Side-chain changes in an antibody Fv modelled against a bacterial TPR protein

The target was a bacterial protein containing tetratricopeptide repeats (TPRs), possibly a single domain of it. The site was a largely helical surface comprising the N-terminal segment and neighbouring helices.

Target sequence: MLVKLSFAELMLTARPGDKNICRKIVRLTKGIENKKPVHAALLIYKARAMRGLGILYAARETLAGALRRRKALTEELIRTLRYERVLVYEELGKPKRARSELEKLCAEDPEYKDVAARLGL

Starting Fv: VH: QVQLVQSGAEVKKPGSSVKVSCKASGGTSSNILIGWVRQAPGQGLEWVGSVIPSDGDTNYARKFQGRVTITADKSSNIAYMELTSLRFEDTAVYYCARAGSRLYLGNWFPDMNNLNVWGQGTTVTVSS VL: QSALTQPPSASGSPGQSVTISCTGTYNDNVLPLGASWYQQHAGKVPKLMIFEDSKRPSGVPDRFSGSKSGNTASLTVSGLQAEDEADYYCSSADYINDSLVFGGGTKLTVL

The two are predicted to dock like this:
């Protein structure tokens, strides 16, 4: 699991939107259940790869599945999963759902990533 | 300052098993990943496998799968490597080592390619 | 037969610079994830000198430097000193096999 985490981070950073890399990451993360922080981190990279492939409903379902098992996760990983879901909602053309989640994230921490900027604040 | 102290040298017969211990002491007590690396006489370093003590997750090099078991006792800060069905070729110094960490998505995870603290080594001799 | 190939030996005189190479030989899945370098004096335990291609742990002199270009990582020892005589191993992670791989090692001799 840990080496796959390094691969996903390095490859998506170096070659964002490369569909061959995105396909590799989806294959490497097949069948992961969210039981620990390393699993949640890999599922975030899986959802990012799915976005890069344009399979947005699969990305949404991956993030939703991970968020159903949040008790074993750090608050930072939970916020990252929610933020990734905002990006999926925006790309699906669901701006009301995206904004609702952005407002919750901003209320928790106005300096988290770019959530305030995305809200126009 | 973290130290890793290993159990003493072992002489074993072919077909038997050996269990080497690795105790973390000193400094902060969080061992994130304990790896095992062996070195046969006059040879290079070879990865055996690892354990994450907090959850018991293991990684075994393909060459050792089926013969190696790596465990950790979180309460005592001791990791163990057991190698079974010993052969003459298993004669080596067996090191434990602690991995450093790397940040991913705002969380620290072990990085097995950053073995920054090493035990003194345990010589295992397989002889008839 | 390691997936990482190093020359078996290297040498230099005091004050010179020596570079040790480490090249991925079997596939593309090992060296891209970063290279680490270990120093081992005869009869001693290995010591981490470089990680993430070029980073030095605290206490490692800046005359040890690392780099990577394409499928080859390099360790450079500048201002060579007698105590630099040791074996040097590169390592990298294999994302297919989810394991650590070491190079075969390079014996550095100071002349």
């Amino acid at each position: 699991m840990l080496v796959k985490l390094s691969f996903a981070e390095l490859m998506l950073t170096a070659r964002p939107g490369d569909k061959n890399i995105c396909r590799k990451i989806v294959r490497l993360t097949k069948g992961i259940e969210n039981k620990k922080p390393v699993h949640a981190a890999l599922l975030i990279y899986k959802a990012r790869a799915m976005r890069g492939l344009g399979i947005l409903y699969a990305a949404r379902e991956t993030l939703a599945g991970a968020l159903r098992r949040r008790k074993a996760l750090t608050e930072e990983l939970i916020r990252t999963l929610r933020y990734e879901r905002v990006l999926v909602y925006e790309e699906l053309g669901k701006p009301k759902r995206a904004r609702s989640e952005l407002e919750k994230l901003c209320a928790e921490d106005p300096e988290y990533k770019d959530v305030a900027a995305r809200l126009g604040l | 300052q973290v130290q890793l102290v290993q159990s003493g040298a072992e002489v074993k017969k072919p077909g038997s098993s050996v269990k080497v211990s690795c105790k973390a002491s000193g400094g902060t007590s969080s061992n994130i990943l304990i790896g095992w690396v062996r070195q046969a006489p006059g040879q290079g370093l070879e990865w055996v496998g690892s354990v994450i003590p907090s959850d018991g997750d293991t990684n075994y090099a393909r060459k050792f799968q089926g013969r190696v078991t790596i465990t950790a006792d979180k309460s005592s800060n001791i990791a163990y490597m057991e190698l079974t069905s010993l052969r003459f070729e298993d004669t080596a110094v067996y090191y434990c080592a602690r991995a450093g960490s790397r940040l991913y998505l705002g969380n620290w995870f072990p990085d097995m390619n950053n073995l920054n603290v090493w035990g003194q080594g345990t010589t295992v001799t397989v002889s008839s | 037969q390691s997936a990482l190939t190093q020359p078996p030996s290297a040498s230099g005189s005091p004050g010179q610079s020596v570079t040790i190479s480490c090249t991925g030989t079997y596939n593309d899945n090992v060296l891209p994830l970063g290279a680490s370098w270990y120093q081992q004096h005869a009869g001693k335990v290995p010591k981490l000198m470089i990680f993430e291609d070029s980073k030095r742990p605290s206490g490692v002199p800046d005359r040890f430097s690392g780099s990577k270009s394409g499928n080859t990582a390099s360790l450079t020892v500048s201002g060579l000193q007698a105590e630099d005589e040791a074996d040097y191993y590169c390592s990298s992670a294999d994302y297919i096999n989810d394991s650590l791989v070491f190079g075969g090692g390079t014996k550095l001799t100071v002349l």

All structures and binding outcomes below came from computational prediction, and none was measured. Antibody residues are marked heavy or light and numbered sequentially along each chain; unmarked residues belong to the target. Each design was built on and compared with the best so far, termed the template.

Design 1. Heavy F109M in CDR-H3 was combined with light D94I in CDR-L3. The phenylalanine had packed against L2, L5, P37, V38 and A41, while the aspartate had grazed V3. The model suggested that these changes might render the binder less potent, and they were dropped. The methionine lost L2 and A41, the isoleucine still only grazed V3, and heavy R102 gained polar contacts with S6 and E9. These mixed effects did not identify a cause.

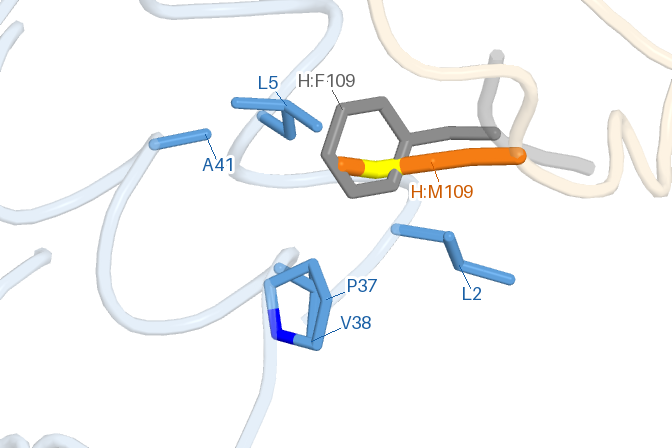
Heavy F109M beside L2, L5, P37, V38 and A41, with the old side chain gray, the new one orange and target residues blue. Each close-up shows one of several predicted models, with close polar atoms joined by dashes; the description keeps to bonds found in a majority of the models.

Design 2. Heavy L105Y and N107S both altered CDR-H3. The leucine had rested on A41, I44 and Y45, and the asparagine had contacted L77 and hydrogen-bonded to T74. In this model, the pair appeared to leave the antibody worse at binding, and the template stood. The tyrosine added packing on L77 and T80 and a hydrogen bond to R48, while the serine kept the T74 bond. The contacts therefore did not explain the decline.

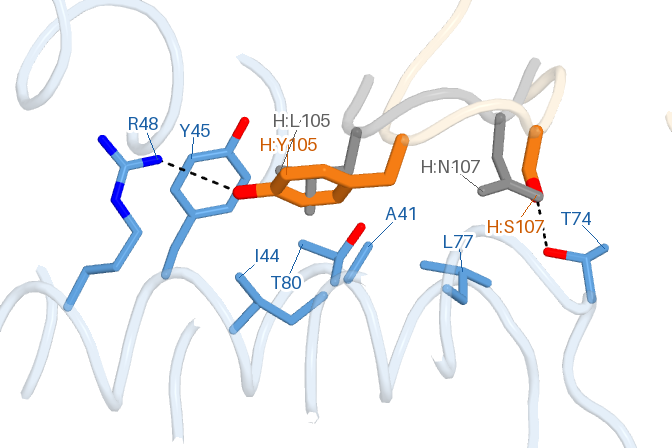
Heavy L105Y and N107S with A41, I44, Y45, R48, T74, L77 and T80.

Design 3. Light L33N in CDR-L1 accompanied light A93G in CDR-L3. The leucine had packed on F7 and L10, and the alanine on V3. Given these changes, the model expected improved binding, and both entered the template. The asparagine lay against V3 and F7 and hydrogen-bonded to the F7 backbone, while the glycine made little contact. Light P32 also reached F7, and heavy M112 reached L2. A new polar anchor and extra room near V3 may have allowed a closer fit, although neither change was tested alone.

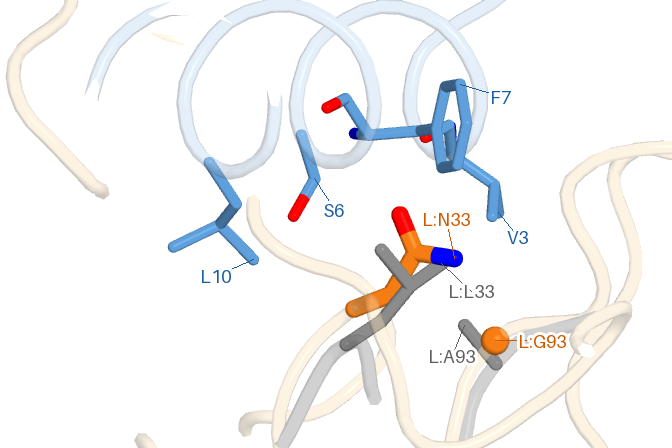
Light L33N and A93G with V3, S6, F7 and L10.

Design 4. Heavy L105P and P110Y were made together. The leucine had covered A41, I44, Y45 and T80, and the proline had packed on L2. Predicted potency fell below that of the template, so neither was kept. The new proline touched only Y45, the tyrosine scarcely met L2, and heavy N107 lost its bond to T74. Reduced hydrophobic packing was a likely cause, and moving a rigid proline may also have disturbed the loop.

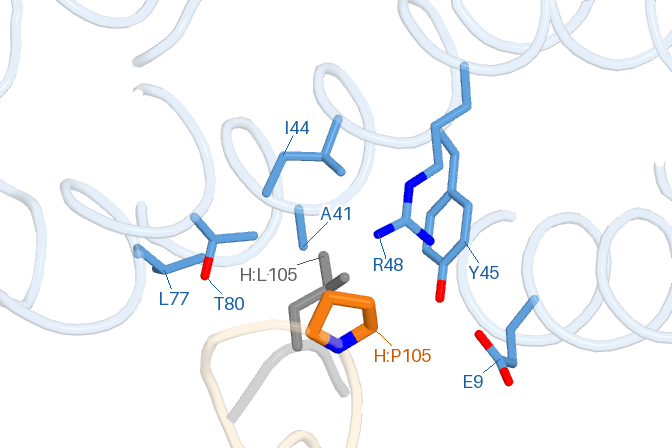
Heavy L105P with A41, I44, Y45, T80 and nearby target residues.

Design 5. Heavy R102H in CDR-H3 was paired with light P32V in CDR-L1. The arginine had made only marginal contact with S6, E9 and L10, and the proline had packed on F7. The modelled antibody appeared no better or worse at binding, and the template was retained. The histidine grazed E9, and the valine contacted F7 and M11. Swapping a loosely engaged residue and one small nonpolar side chain for another presumably mattered little in this pose.

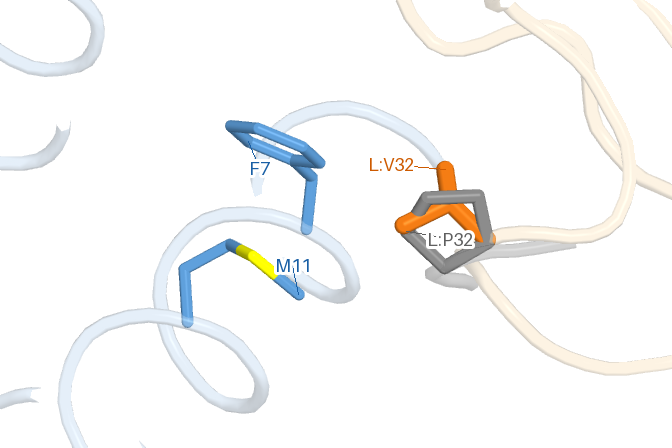
Light P32V with F7 and M11.

Design 6. Light G93D and D94T replaced adjacent CDR-L3 residues that had each only brushed V3. With these changes, the model expected diminished binding, and both were discarded. The new aspartate packed on V3 and the threonine remained peripheral, while light P32, light Y95 and heavy M112 lost packing on F7, V3 and L2, respectively. A carboxylate pressed against a nonpolar valine may have been unfavorable and displaced its neighbours.

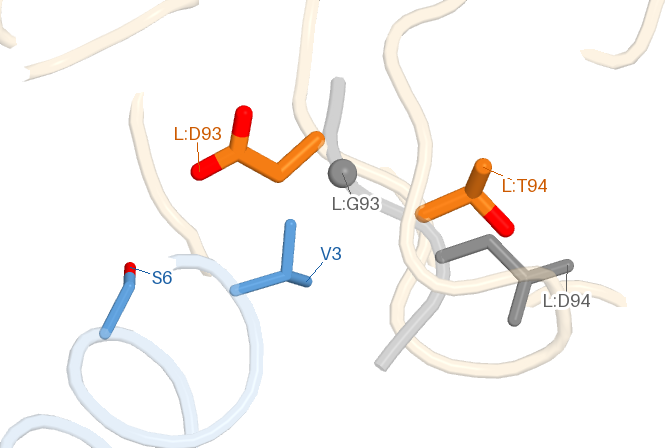
Light G93D and D94T with V3 and S6.

Design 7. Heavy Y104V was combined with heavy N107I. The tyrosine had packed on L5, S6 and E9, and the asparagine had contacted L77 and bonded to T74. The prediction indicated that the pair might make the binder more potent, and both were carried forward. The valine kept L5 and E9 and exchanged S6 for Y45; the isoleucine gave up the hydrogen bond and lay against E76 and L77. A compact nonpolar residue may have suited the surface between L5 and Y45, but the credit could not be divided.

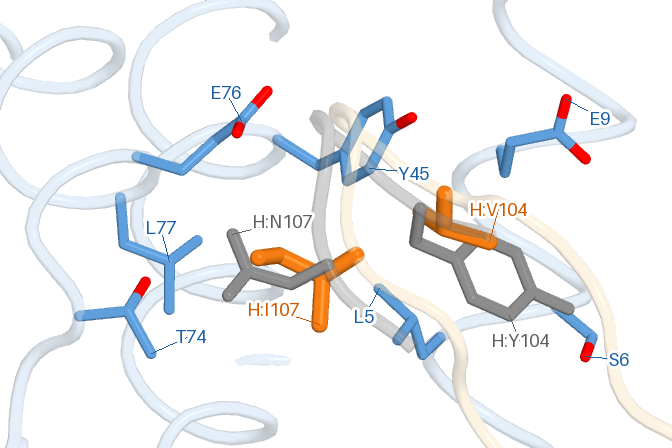
Heavy Y104V and N107I with L5, S6, E9, Y45, T74, E76 and L77.

Design 8. Heavy L105P was introduced with light S99R in CDR-L3. The leucine had packed on A41, I44 and Y45, whereas the serine had hardly touched V3. In this model, the antibody appeared far worse at binding, and the changes were abandoned. The proline lost A41, and heavy I107 lost E76. Because the arginine remained marginal, the proline, with its short reach and constrained backbone, was the likelier cause.

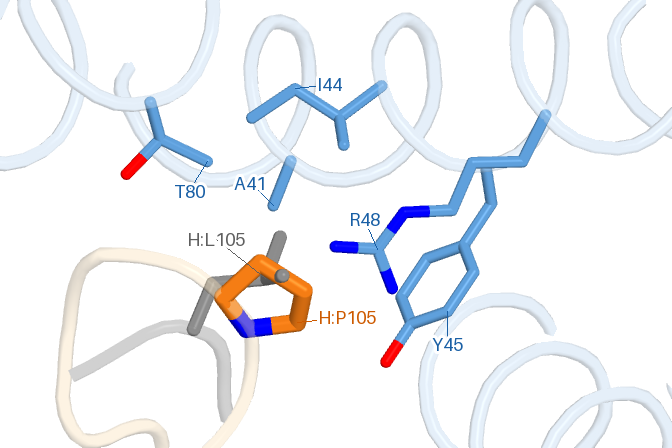
Heavy L105P with A41, I44, Y45, R48 and T80.

Design 9. Heavy R102K and I107Q were tested together. In the current template, the arginine had formed a salt bridge with E9 and packed on L10, and the isoleucine had contacted E76 and L77. Expected binding was essentially unaltered, so the template stayed. The lysine preserved the salt bridge, and the glutamine kept L77 and restored a hydrogen bond to T74. Heavy position 107 thus seemed able to trade nonpolar packing for a polar contact.

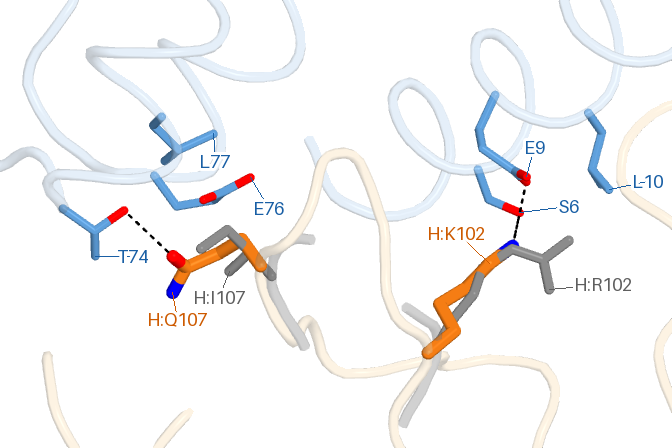
Heavy I107Q and R102K with S6, E9, L10, T74, E76 and L77.

Design 10. Heavy F109V, made alone, replaced the ring that had spanned L2, L5, P37, V38 and A41. The change was predicted to render the binder more potent and was adopted. The pose shifted, placing the valine on L5 and S6. Heavy R102 gained hydrogen bonds to the side chain and backbone of S6, and heavy I52 in CDR-H2 reached L2, while heavy D55 and D57 lost their salt bridges to K36. The smaller side chain probably let the antibody settle more favorably against the N-terminal helix.

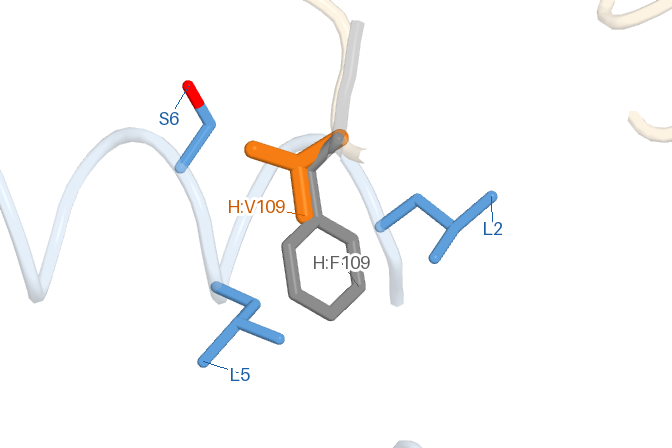
Heavy F109V with L2, L5 and S6, the old binder laid onto the new pose.

Design 11. Heavy I107M replaced an isoleucine that, after the shift, had packed on L5 and P37. In this model, it left binding neither better nor worse and was not retained. The methionine contacted P37 and V38, apparently exchanging one nonpolar contact for a comparable one.

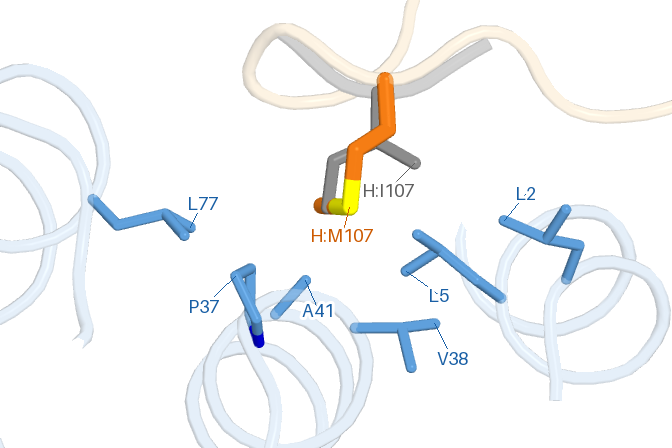
Heavy I107M with L5, P37, V38 and nearby target residues.

Design 12. Heavy V109L was paired with light N33D. The valine had packed on L5 and S6, and the asparagine on F7 and M11. Given these changes, the model expected greatly diminished binding, and the template was kept. The pose moved again: the leucine only skimmed L2, L5 and V38, and the aspartate contacted V3 and bonded to S6. The K36 salt bridges returned, but heavy R102 lost both bonds to S6. Either the added bulk or a charge beside the nonpolar F7 and M11 could have unseated the antibody.

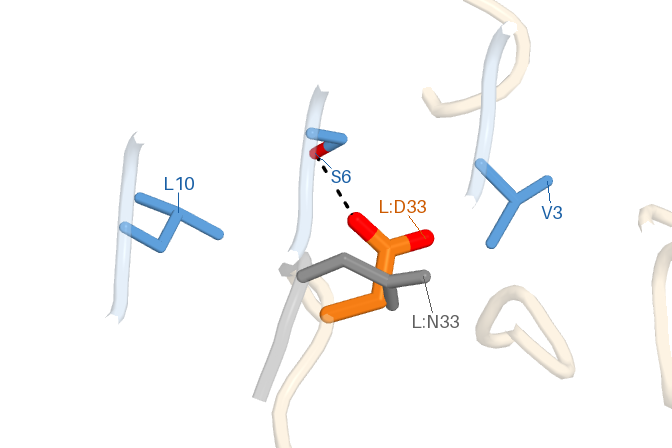
Light N33D with V3, S6 and L10, the old binder laid onto the new pose.

Design 13. Heavy R102Y accompanied heavy L105P. The arginine had bonded to S6, formed a salt bridge with E9 and packed on L10; the leucine had contacted A41, I44, Y45, L77 and T80. Predicted potency dropped sharply, and both changes were rejected. In a shifted pose, the tyrosine kept the bond to the S6 backbone but could not form the salt bridge, and the proline retained only I44 and Y45. Both losses plausibly contributed.

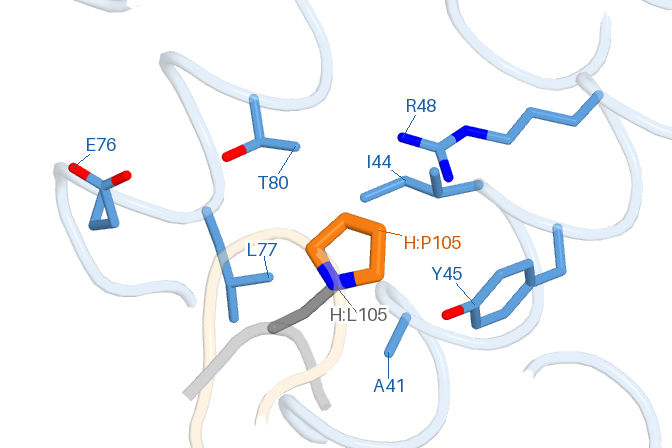
Heavy L105P with A41, I44, Y45, L77, T80 and nearby target residues.

Design 14. Heavy G106S in CDR-H3 was combined with light P32V. The glycine backbone had hydrogen-bonded to E76, and the proline had packed on M11 and K24. The modelled antibody appeared to bind about as well as the template, which was left unchanged. The serine also bonded to E76, and the valine added I21, while heavy L105 lost T80. The main interactions were preserved, which probably accounted for the tie.

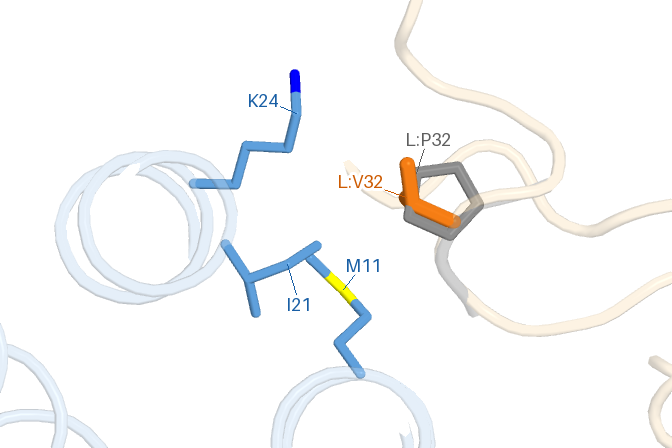
Light P32V with M11, I21 and K24.

Design 10 was the best overall, carrying heavy Y104V, N107I and F109V and light L33N and A93G. It was predicted to bind far better than the starting Fv, with a confidently modelled interface.

Final Fv: VH: QVQLVQSGAEVKKPGSSVKVSCKASGGTSSNILIGWVRQAPGQGLEWVGSVIPSDGDTNYARKFQGRVTITADKSSNIAYMELTSLRFEDTAVYYCARAGSRLVLGIWVPDMNNLNVWGQGTTVTVSS VL: QSALTQPPSASGSPGQSVTISCTGTYNDNVLPNGASWYQQHAGKVPKLMIFEDSKRPSGVPDRFSGSKSGNTASLTVSGLQAEDEADYYCSSGDYINDSLVFGGGTKLTVL

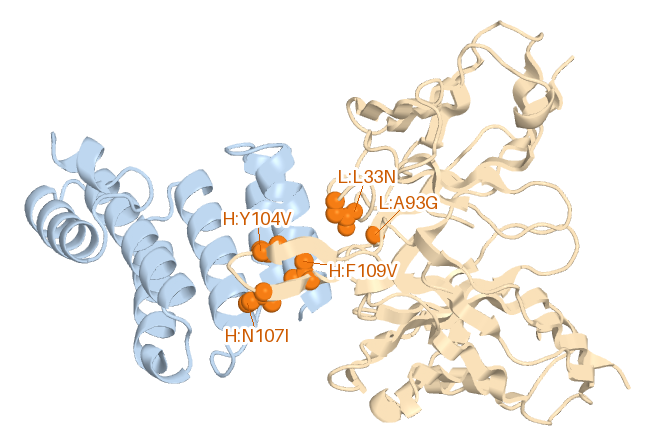
The final complex, with the target pale blue, the binder pale orange and side chains that differ from the start as orange spheres.

The predictions favored a largely nonpolar CDR-H3 with polar anchors on the N-terminal helix. Heavy L105 covered the patch around A41, I44 and Y45, and heavy R102 engaged S6 and E9, although lysine was tolerated in the earlier pose. Compact valines at heavy 104 and 109 flanked L5, the latter being the only improvement isolated by a single change. Heavy P110 and M112 covered L2 and V3. Light P32, N33 and Y95 presented uncharged side chains to the F7 and M11 face, with light D28 and D98 pairing with K24 and K4. Heavy 106 and 107 and light 32 appeared permissive, and the K36 salt bridges dispensable. The predictions disfavored designs with proline or tyrosine at heavy 105, methionine or leucine at heavy 109, or aspartate at light 33 or 93, although each of these was tested only alongside another change.